The target is the CheW-like domain of chemotaxis protein CheA from Cereibacter sphaeroides.

Target sequence: VLDGMVVDVGGQTMVVPVSAIVETLRPRPADIHVLGSGDQVVAIRGSLVPIVDCGSIFGFRAPVRSYEESVLLLVETARQKLCALVVDTIHDQRQVVIKGLENGYGRIPGVAAATILGDGRIALIIAPEEAVDIGTS

Starting antibody Fv, with heavy (HC) and light (LC) chains each numbered sequentially: VH: QVQLQQWGAGLLKPSETLSLTCAVYGGSLSGYYYSWIRQPPGKGLEWIGEIDHEGSTNYNPSLKSRVTMSVDTSKNQFSLKVSSVTAADTAVYFCARQKSRSSGEVVWGKGTTVTVSS VL: QSVLTQPPSASGTPGQRVSISCSGSSSNDNYALVWWYQQLPGTAPKLLIFLAFKRPSGVPDRFSGSKSGTSASLAISGLRSEDEADYYCAALFLKDFTDVFGTGTKVTVL

Predicted complex (target, then binder):
């Protein structure tokens, strides 16, 4: 059983563990900056926080071009670094039953587990620290 | 540079067991996933299954009852067996290595033609 | 049964753009992590696109991937005679975490 934030990313329902979420916010365009490397960051209370687009790292949609209709989930890694995960919408927060990944084709990087939603569809549970590692590498 | 070399019996009679082996050169089995894919003459690709270096498998549900894959880490090889073959199992069989489902790092063997006679 | 459907054929003249679709056959099917492969006659498949959008090193940028809703597409811009081949999509079927190949598309350069 996991306390999870149920979100939508590129038409896919996913779950983000609430324990990793520091806050949720809707970014303003003025707070988004593109570094010389092409990496994107968001300014939060005087700090520049890396942006990881969940739709892009899992191939569910093209990278967003404007964050005005997106939600950022500010997550904290075990090394106490902050990262902003981009999701499209938040549905609700609920407890979900974990379904282990049963595949011989290796695990999906950035995914910790799966759950079955009330409508019978499979939702992937994001592994926040690993997703951040994929998105910032 | 990693290369896959594959071999096995190419001509079988109905009801026999197909057995193919794929050897990995230029790298270890660890940290990668290994698969078999087949292609009947004039038809498309069909995924058969996958195995990791620890022997954990996942098979195509339509073939699962007849398929066994194994790994031999001492020889750096992985193998496919398909029991009770029929003419429908006639195909070119490929082995492949992938880093993960999210990686573009993939290597294919050259294929082994298997014919099941009537 | 899990099936990824592609058009059986597509054609174009040199320099044109050709697009190939890939979609699940059932509304209850859920697919992710799309790959595209090129297969020249008598050879093993070659990876062109992974994660629906990304090209491995060495693949020309005239090959591109896209996704709209439940459908993925491969586009070949600036079509060349060497692009005449069979093309397959592949994806992860989330119900049982198995890989599924598409039905295949033969591209002909006129």
């Amino acid at each position: 059983v996991l306390d999870g934030m149920v979100v939508d990313v590129g038409g896919q329902t996913m779950v983000v563990p609430v324990s990793a979420i520091v806050e949720t916010l809707r970014p303003r365009p003025a707070d988004i900056h593109v570094l010389g490397s092409g990496d994107q960051v968001v300014a939060i209370r005087g700090s520049l926080v890396p942006i990881v687009d969940c739709g892009s790292i899992f191939g569910f949609r093209a990278p967003v071009r404007s964050y005005e209709e997106s939600v950022l989930l500010l997550v904290e890694t075990a090394r106490q670094k902050l990262c902003a995960l981009v999701v499209d919408t938040i549905h609700d927060q609920r407890q979900v039953v974990i379904k282990g990944l049963e595949n011989g084709y290796g695990r999906i990087p950035g995914v910790a587990a799966a759950t079955i939603l009330g409508d019978g569809r499979i939702a992937l549970i994001i592994a926040p620290e690993e997703a951040v590692d994929i998105g910032t590498s | 540079q990693v290369q896959l070399q594959q071999w096995g019996a190419g001509l079988l009679k109905p009801s026999e067991t197909l057995s193919l082996t794929c050897a990995v050169y230029g790298g270890s089995l660890s940290g990668y996933y290994y698969s078999w894919i087949r292609q009947p003459p004039g038809k498309g690709l069909e995924w058969i299954g996958e195995i990791d270096h620890e022997g954990s498998t996942n098979y195509n549900p339509s073939l699962k009852s007849r398929v066994t894959m194994s790994v031999d880490t001492s020889k750096n090889q992985f193998s496919l067996k398909v029991s009770s073959v029929t003419a429908a199992d006639t195909a070119v069989y490929f082995c492949a290595r992938q880093k993960s489902r999210s990686s573009g790092e993939v290597v294919w063997g050259k294929g082994t033609t298997v014919t099941v006679s009537s | 049964q899990s099936v990824l459907t592609q058009p059986p054929s597509a054609s174009g003249t040199p320099g044109q753009r050709v697009s190939i679709s890939c979609s699940g056959s059932s509304s209850n099917d859920n697919y992710a992590l799309v790959w595209w492969y090129q297969q020249l006659p008598g050879t093993a498949p070659k990876l062109l696109i992974f994660l629906a959008f990304k090209r491995p090193s060495g693949v020309p940028d005239r090959f591109s991937g896209s996704k709209s809703g439940t459908s993925a597409s491969l586009a070949i811009s600036g079509l060349r005679s060497e692009d005449e081949a069979d093309y397959y999509c592949a994806a992860l079927f989330l119900k049982d975490f198995t890989d599924v190949f598409g039905t295949g598309t033969k591209v002909t350069v006129l």

All structures and binding changes here are computed predictions, not measurements.

## Round 1: LC L94H

How does LC L94H, in CDR-L3, alter the interaction with the target?

Result: The predicted interaction is greatly diminished, so the starting design remains the reference, the best design so far. The leucine only grazes target Q12 and I122, yet with histidine the antibody cannot be placed confidently. A polar ring may be a poor neighbour for that isoleucine.

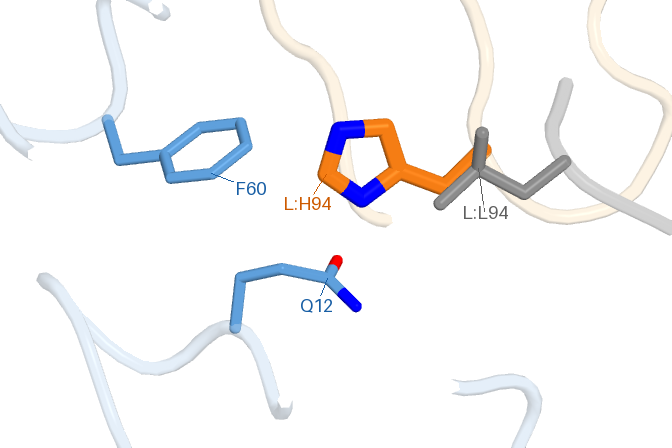
LC L94H with target Q12 and F60; close-ups show the old side chain in gray, the new one in orange and target residues in blue. Dashes in these pictures mark polar contacts in a single prediction; some don't hold up in repeat predictions, and the text doesn't count them.

## Round 2: LC F53M

Is LC F53M, in CDR-L2, expected to enhance or reduce affinity?

Result: It is expected to do neither, and the reference stays. Phenylalanine rests against target loop residues G59, R61 and A62. Methionine retains the contacts with the latter two, suggesting that a long hydrophobic side chain can stand in for the ring.

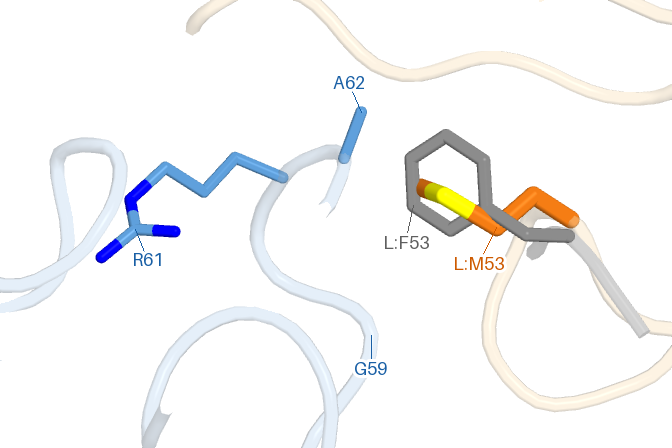
LC F53M beside target G59, R61 and A62.

## Round 3: LC L33P

Would you expect LC L33P, in CDR-L1, to destabilise the complex?

Result: No, predicted stability stays about the same, and the substitution is not kept. Leucine packs against target I108, whereas proline just brushes target F58. The antibody shifts, and new contacts, including a salt bridge from HC K64 to target E102, may offset the lost packing.

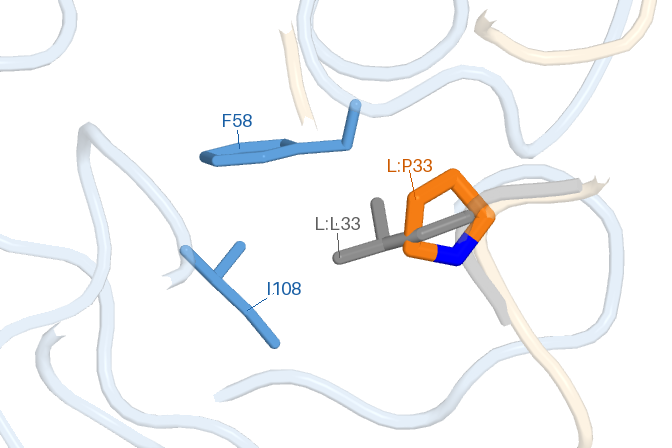
LC L33P with target F58 and I108.

## Round 4: HC S102K

Should you prioritize HC S102K, in CDR-H3, when choosing binders to make?

Result: No, predicted binding falls sharply. Serine sits against target P109, and with lysine no reliable binding arrangement emerges. This spot may lack room for a long, charged side chain.

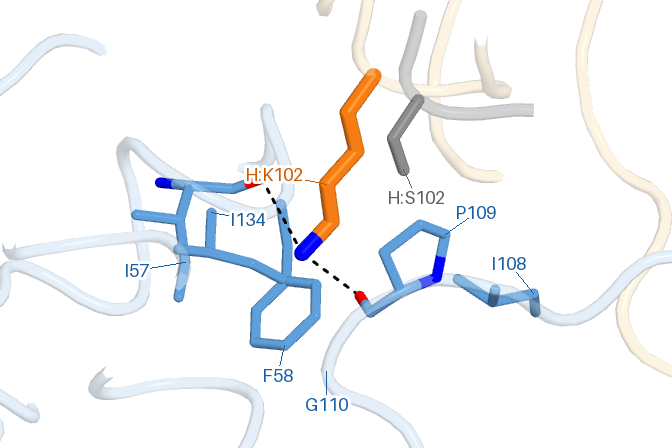
HC S102K near target I57, F58, I108 and P109.

## Round 5: HC Q98V

What does HC Q98V, in CDR-H3, do to the interaction?

Result: The modelled interaction is diminished, so glutamine stays. Neither residue touches the target consistently, but HC S100 and HC S102 lose their packing against target P109, and LC L51 loses target F58. The branched valine may act indirectly by reshaping the loop.

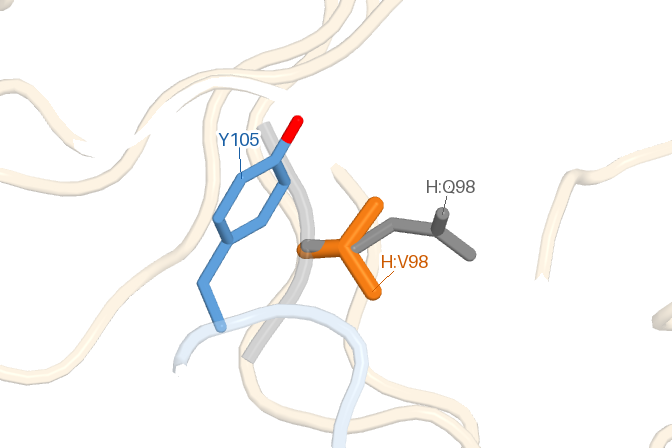
HC Q98V with target Y105.

## Round 6: LC L51Q

Is LC L51Q, in CDR-L2, likely to be affinity-enhancing or affinity-reducing?

Result: It is expected to be strongly reducing, and is dropped. Leucine lies against F58 in a target helix, while the glutamine variant has no dependable placement. A polar amide is probably a poor substitute for a hydrocarbon beside this aromatic ring.

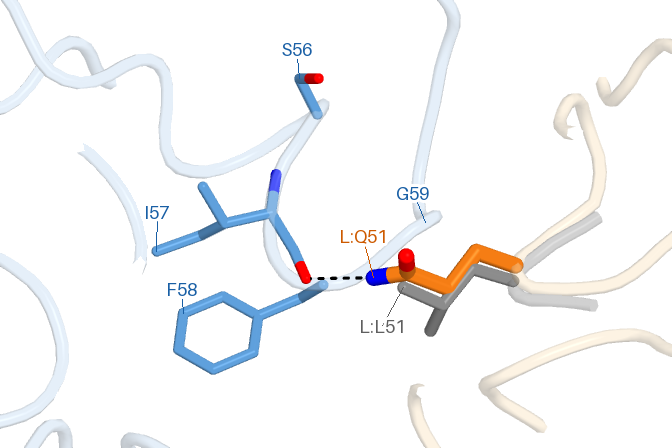
LC L51Q beside target S56, I57, F58 and G59.

## Round 7: HC Y33Q

Would HC Y33Q, in CDR-H1, destabilise the complex?

Result: Yes, the complex is predicted to be less stable, and tyrosine stays. Its ring only skims target G106 and R107, but with glutamine the antibody's position becomes uncertain. Such light contacts do not explain the loss.

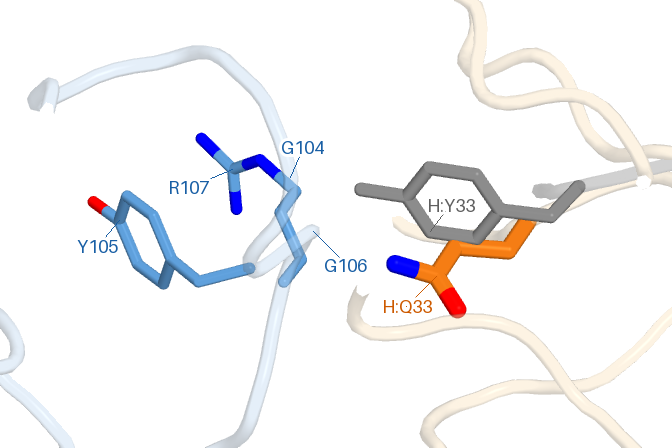
HC Y33Q with target G104, Y105, G106 and R107.

## Round 8: LC N30Q

Does LC N30Q, in CDR-L1, deserve priority?

Result: Yes, predicted binding rises greatly, and this variant becomes the reference. Asparagine hydrogen-bonds to target Q12. Glutamine instead packs against target strand residues R121 and I122 and hydrogen-bonds to the latter's backbone, while the backbone of LC Y31 picks up target Q12. One extra methylene seems to let the same amide reach a new anchor without leaving the old partner unattended.

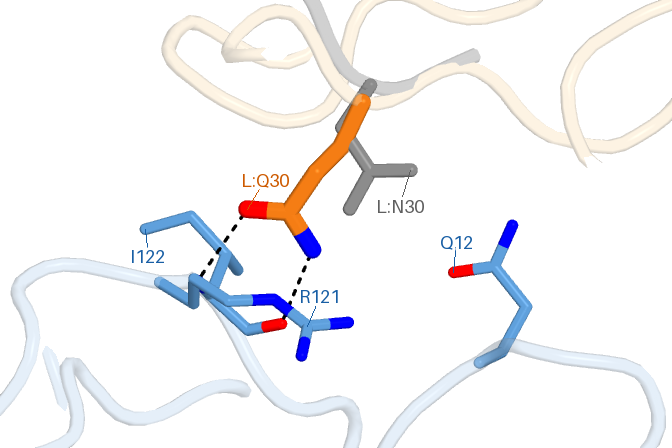
LC N30Q with target Q12, R121 and I122.

## Round 9: HC Y34W

How does HC Y34W, in CDR-H1, affect the interaction?

Result: The predicted interaction is weaker than that of the new reference, which stands. Neither ring makes a lasting target contact, and the contacts gained elsewhere do not account for the decline. The larger tryptophan might disturb the antibody's own packing.

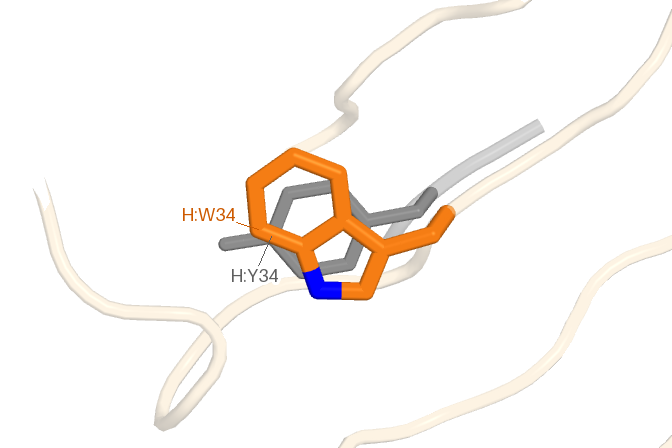
HC Y34W, with no target residue close enough to draw.

## Round 10: LC Q30V

Should LC Q30V raise or lower affinity?

Result: It is expected to lower it steeply, so glutamine is retained. The reference uses this side chain to grip target R121 and I122, and with valine no convincing complex is found. Valine is shorter and has no amide, which supports the idea that reach and hydrogen bonding matter here.

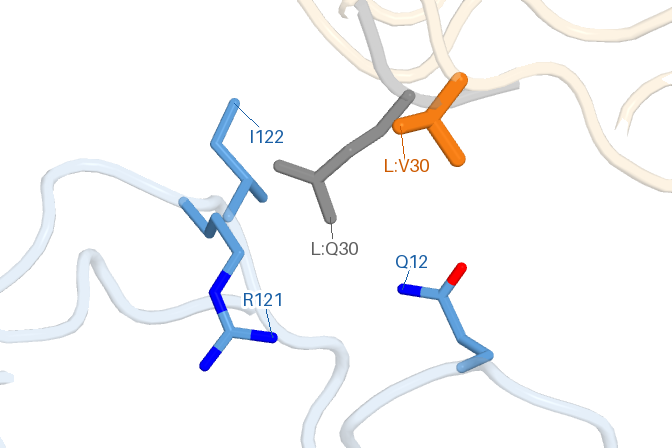
LC Q30V with target Q12, R121 and I122.

## Round 11: LC K54N

Would you expect LC K54N, in CDR-L2, to make the complex less stable?

Result: No, the modelled complex is slightly stabilised, and this becomes the reference. Lysine grazes target S56, whereas asparagine has no persistent target contact. The small gain may be indirect: LC D99 forms a salt bridge with target R107, HC Q98 hydrogen-bonds to the same arginine, and LC F97 meets target G104.

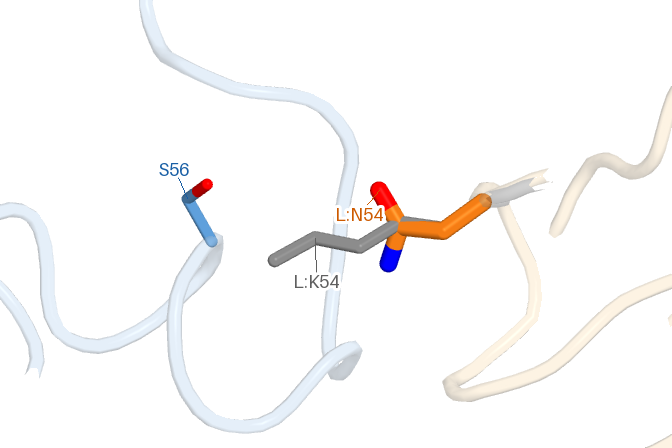
LC K54N near target S56.

## Round 12: LC D99Q

Is LC D99Q, in CDR-L3, worth prioritizing?

Result: There is no particular reason to, as predicted binding is about unchanged, and the reference stays. Neutral glutamine gives up the salt bridge to target R107. The antibody shifts and HC Y33 gains packing against target Y105 and G106, so the bridge appears replaceable.

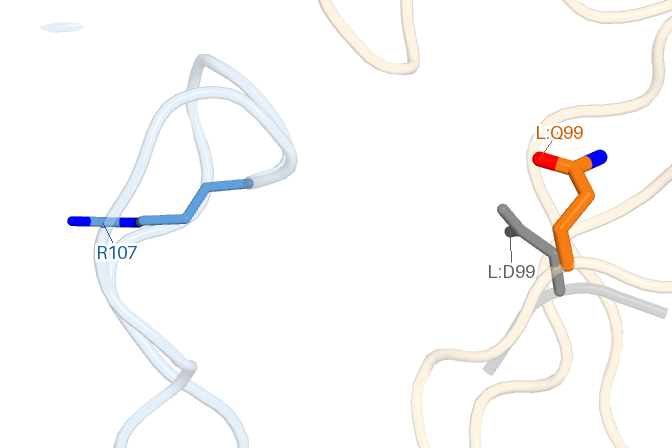
LC D99Q with target R107.

## Round 13: LC K95A

How does LC K95A, in CDR-L3, change the interaction?

Result: It leaves the computed interaction essentially unaltered and is not carried forward. Lysine lightly touches target K99 and I122, while alanine hydrogen-bonds to target K99 through its backbone. The long side chain seems to contribute little.

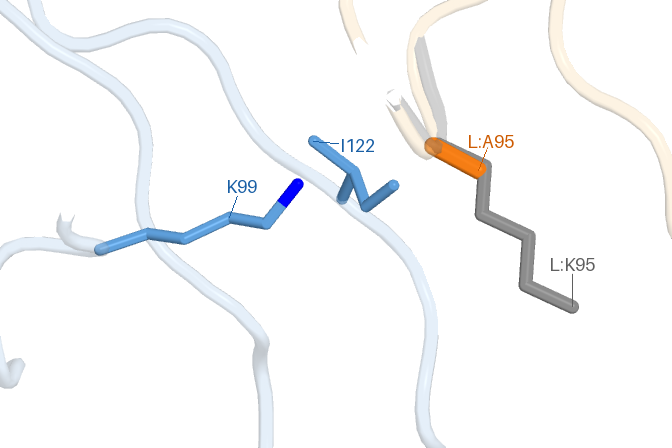
LC K95A with target K99 and I122.

## Round 14: LC A32Y

Is LC A32Y, in CDR-L1, expected to enhance or reduce affinity?

Result: It is expected to reduce it, and alanine stays. Alanine scarcely reaches target Q12 and F60, while tyrosine packs against target F58, F60, I108 and L124. However, HC R101 loses hydrogen bonds to the backbone of target G104 and R107, and LC Y31 loses its bond to target Q12. The added bulk may cost more elsewhere than it gains locally.

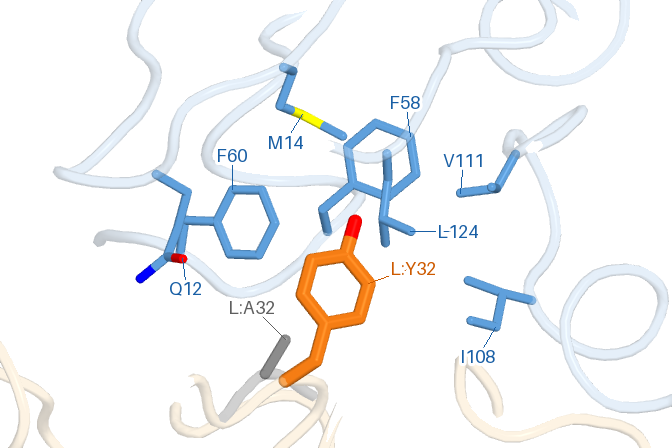
LC A32Y among target Q12, F58, F60, I108 and L124.

## Round 15: HC Y33S

Is HC Y33S likely to destabilise the complex?

Result: No, predicted stability is about the same, and the reference stands. Tyrosine now packs against target R107 and hydrogen-bonds to the backbone of target G106, which serine only brushes. HC E50 gains its own bond to that backbone, perhaps compensating.

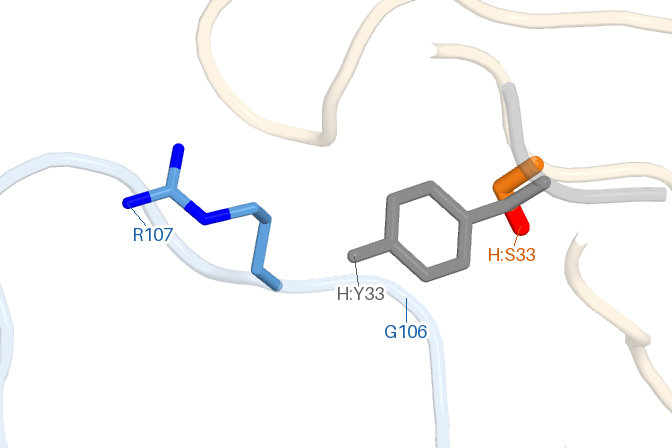
HC Y33S with target G106 and R107.

## Round 16: LC L51N

Should LC L51N be among the binders you make first?

Result: No, predicted binding drops a long way. In this reference, leucine touches target I57, F58 and G59 only lightly. Asparagine adds a hydrogen bond to the backbone of target I57, while HC E50 and HC Q98 lose their contacts with target R107. As in round 6, an amide fares badly, suggesting that hydrophobic character matters more here than a hydrogen bond.

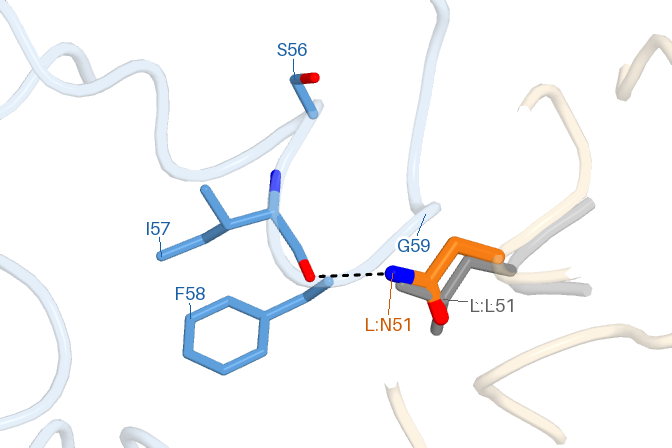
LC L51N beside target S56, I57, F58 and G59.

## Round 17: HC S100D

What effect does HC S100D, in CDR-H3, have on the interaction?

Result: The predicted interaction is enhanced, giving a new reference. Serine packs against target P109, and aspartate keeps that contact while also reaching target R107. A negative charge plausibly suits the arginine, although no salt bridge between them is modelled, and HC E50 and HC Q98 give up their contacts with it.

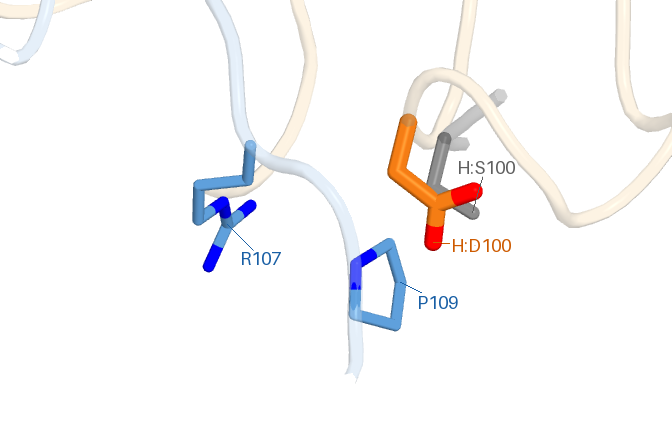
HC S100D with target R107 and P109.

## Round 18: LC F53V

Would LC F53V be affinity-enhancing or affinity-reducing?

Result: It is expected to be reducing, and is set aside. Phenylalanine covers target G59, R61 and A62, but valine holds no steady contact. Since methionine is tolerated in round 2, this position seems to need length as well as hydrophobicity.

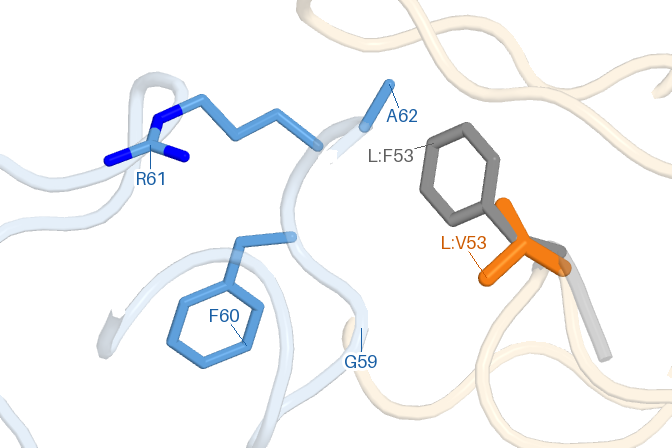
LC F53V beside target G59, F60, R61 and A62.

## Round 19: HC Y33Q

Would HC Y33Q destabilise the complex when made on the current reference?

Result: No, predicted stability hardly moves, and the reference stays. Tyrosine packs against target G106 and R107 and bonds to the latter's backbone. Glutamine keeps the glycine contact and bonds to the backbone of target Y105 instead. The contrast with round 7 suggests that a substitution's effect depends on the rest of the design.

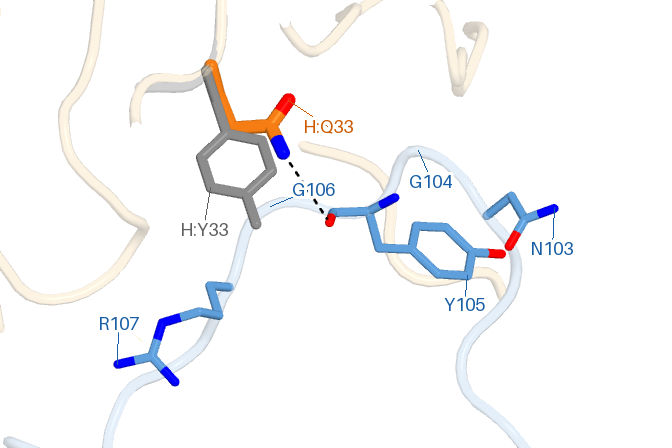
HC Y33Q with target N103, G104, Y105, G106 and R107.

## What the predictions favor

The best design is the reference from round 17. It carries LC N30Q, LC K54N and HC S100D, has a confidently modelled interface, and is predicted to bind far better than the start.

Final sequence: VH: QVQLQQWGAGLLKPSETLSLTCAVYGGSLSGYYYSWIRQPPGKGLEWIGEIDHEGSTNYNPSLKSRVTMSVDTSKNQFSLKVSSVTAADTAVYFCARQKDRSSGEVVWGKGTTVTVSS VL: QSVLTQPPSASGTPGQRVSISCSGSSSNDQYALVWWYQQLPGTAPKLLIFLAFNRPSGVPDRFSGSKSGTSASLAISGLRSEDEADYYCAALFLKDFTDVFGTGTKVTVL

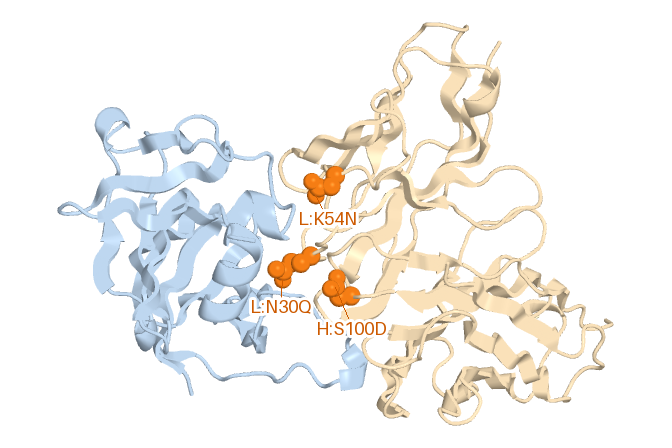
The whole final complex, with the target in pale blue, the binder in pale orange and side chains that differ from the start as orange spheres.

The predictions most clearly favor glutamine at LC 30, long enough to pack against target R121 and I122 and bond to the strand's backbone. They also favor hydrophobic side chains nearby: leucine at LC 94 against target I122, leucine at LC 51 against target F58, and phenylalanine or methionine at LC 53 against target R61 and A62. LC F97 adds packing against target L101, Y105, A114 and L124, though it is never varied. Asparagine at LC 54 brings a slight, apparently indirect benefit.

The heavy chain holds the target stretch from N103 to P109. Here the predictions favor aspartate at HC 100 beside target R107 and the small serine at HC 102 against target P109, with HC R101 bonding to the target backbone between them. HC 33 accepts smaller polar residues in the later designs.

The predictions argue against the polar replacements tried at LC 51 and LC 94, valine at LC 30 or LC 53, and added bulk at LC 32 or HC 102. They also favor keeping HC Y34 and HC Q98, where substitutions lower predicted binding even without a steady target contact.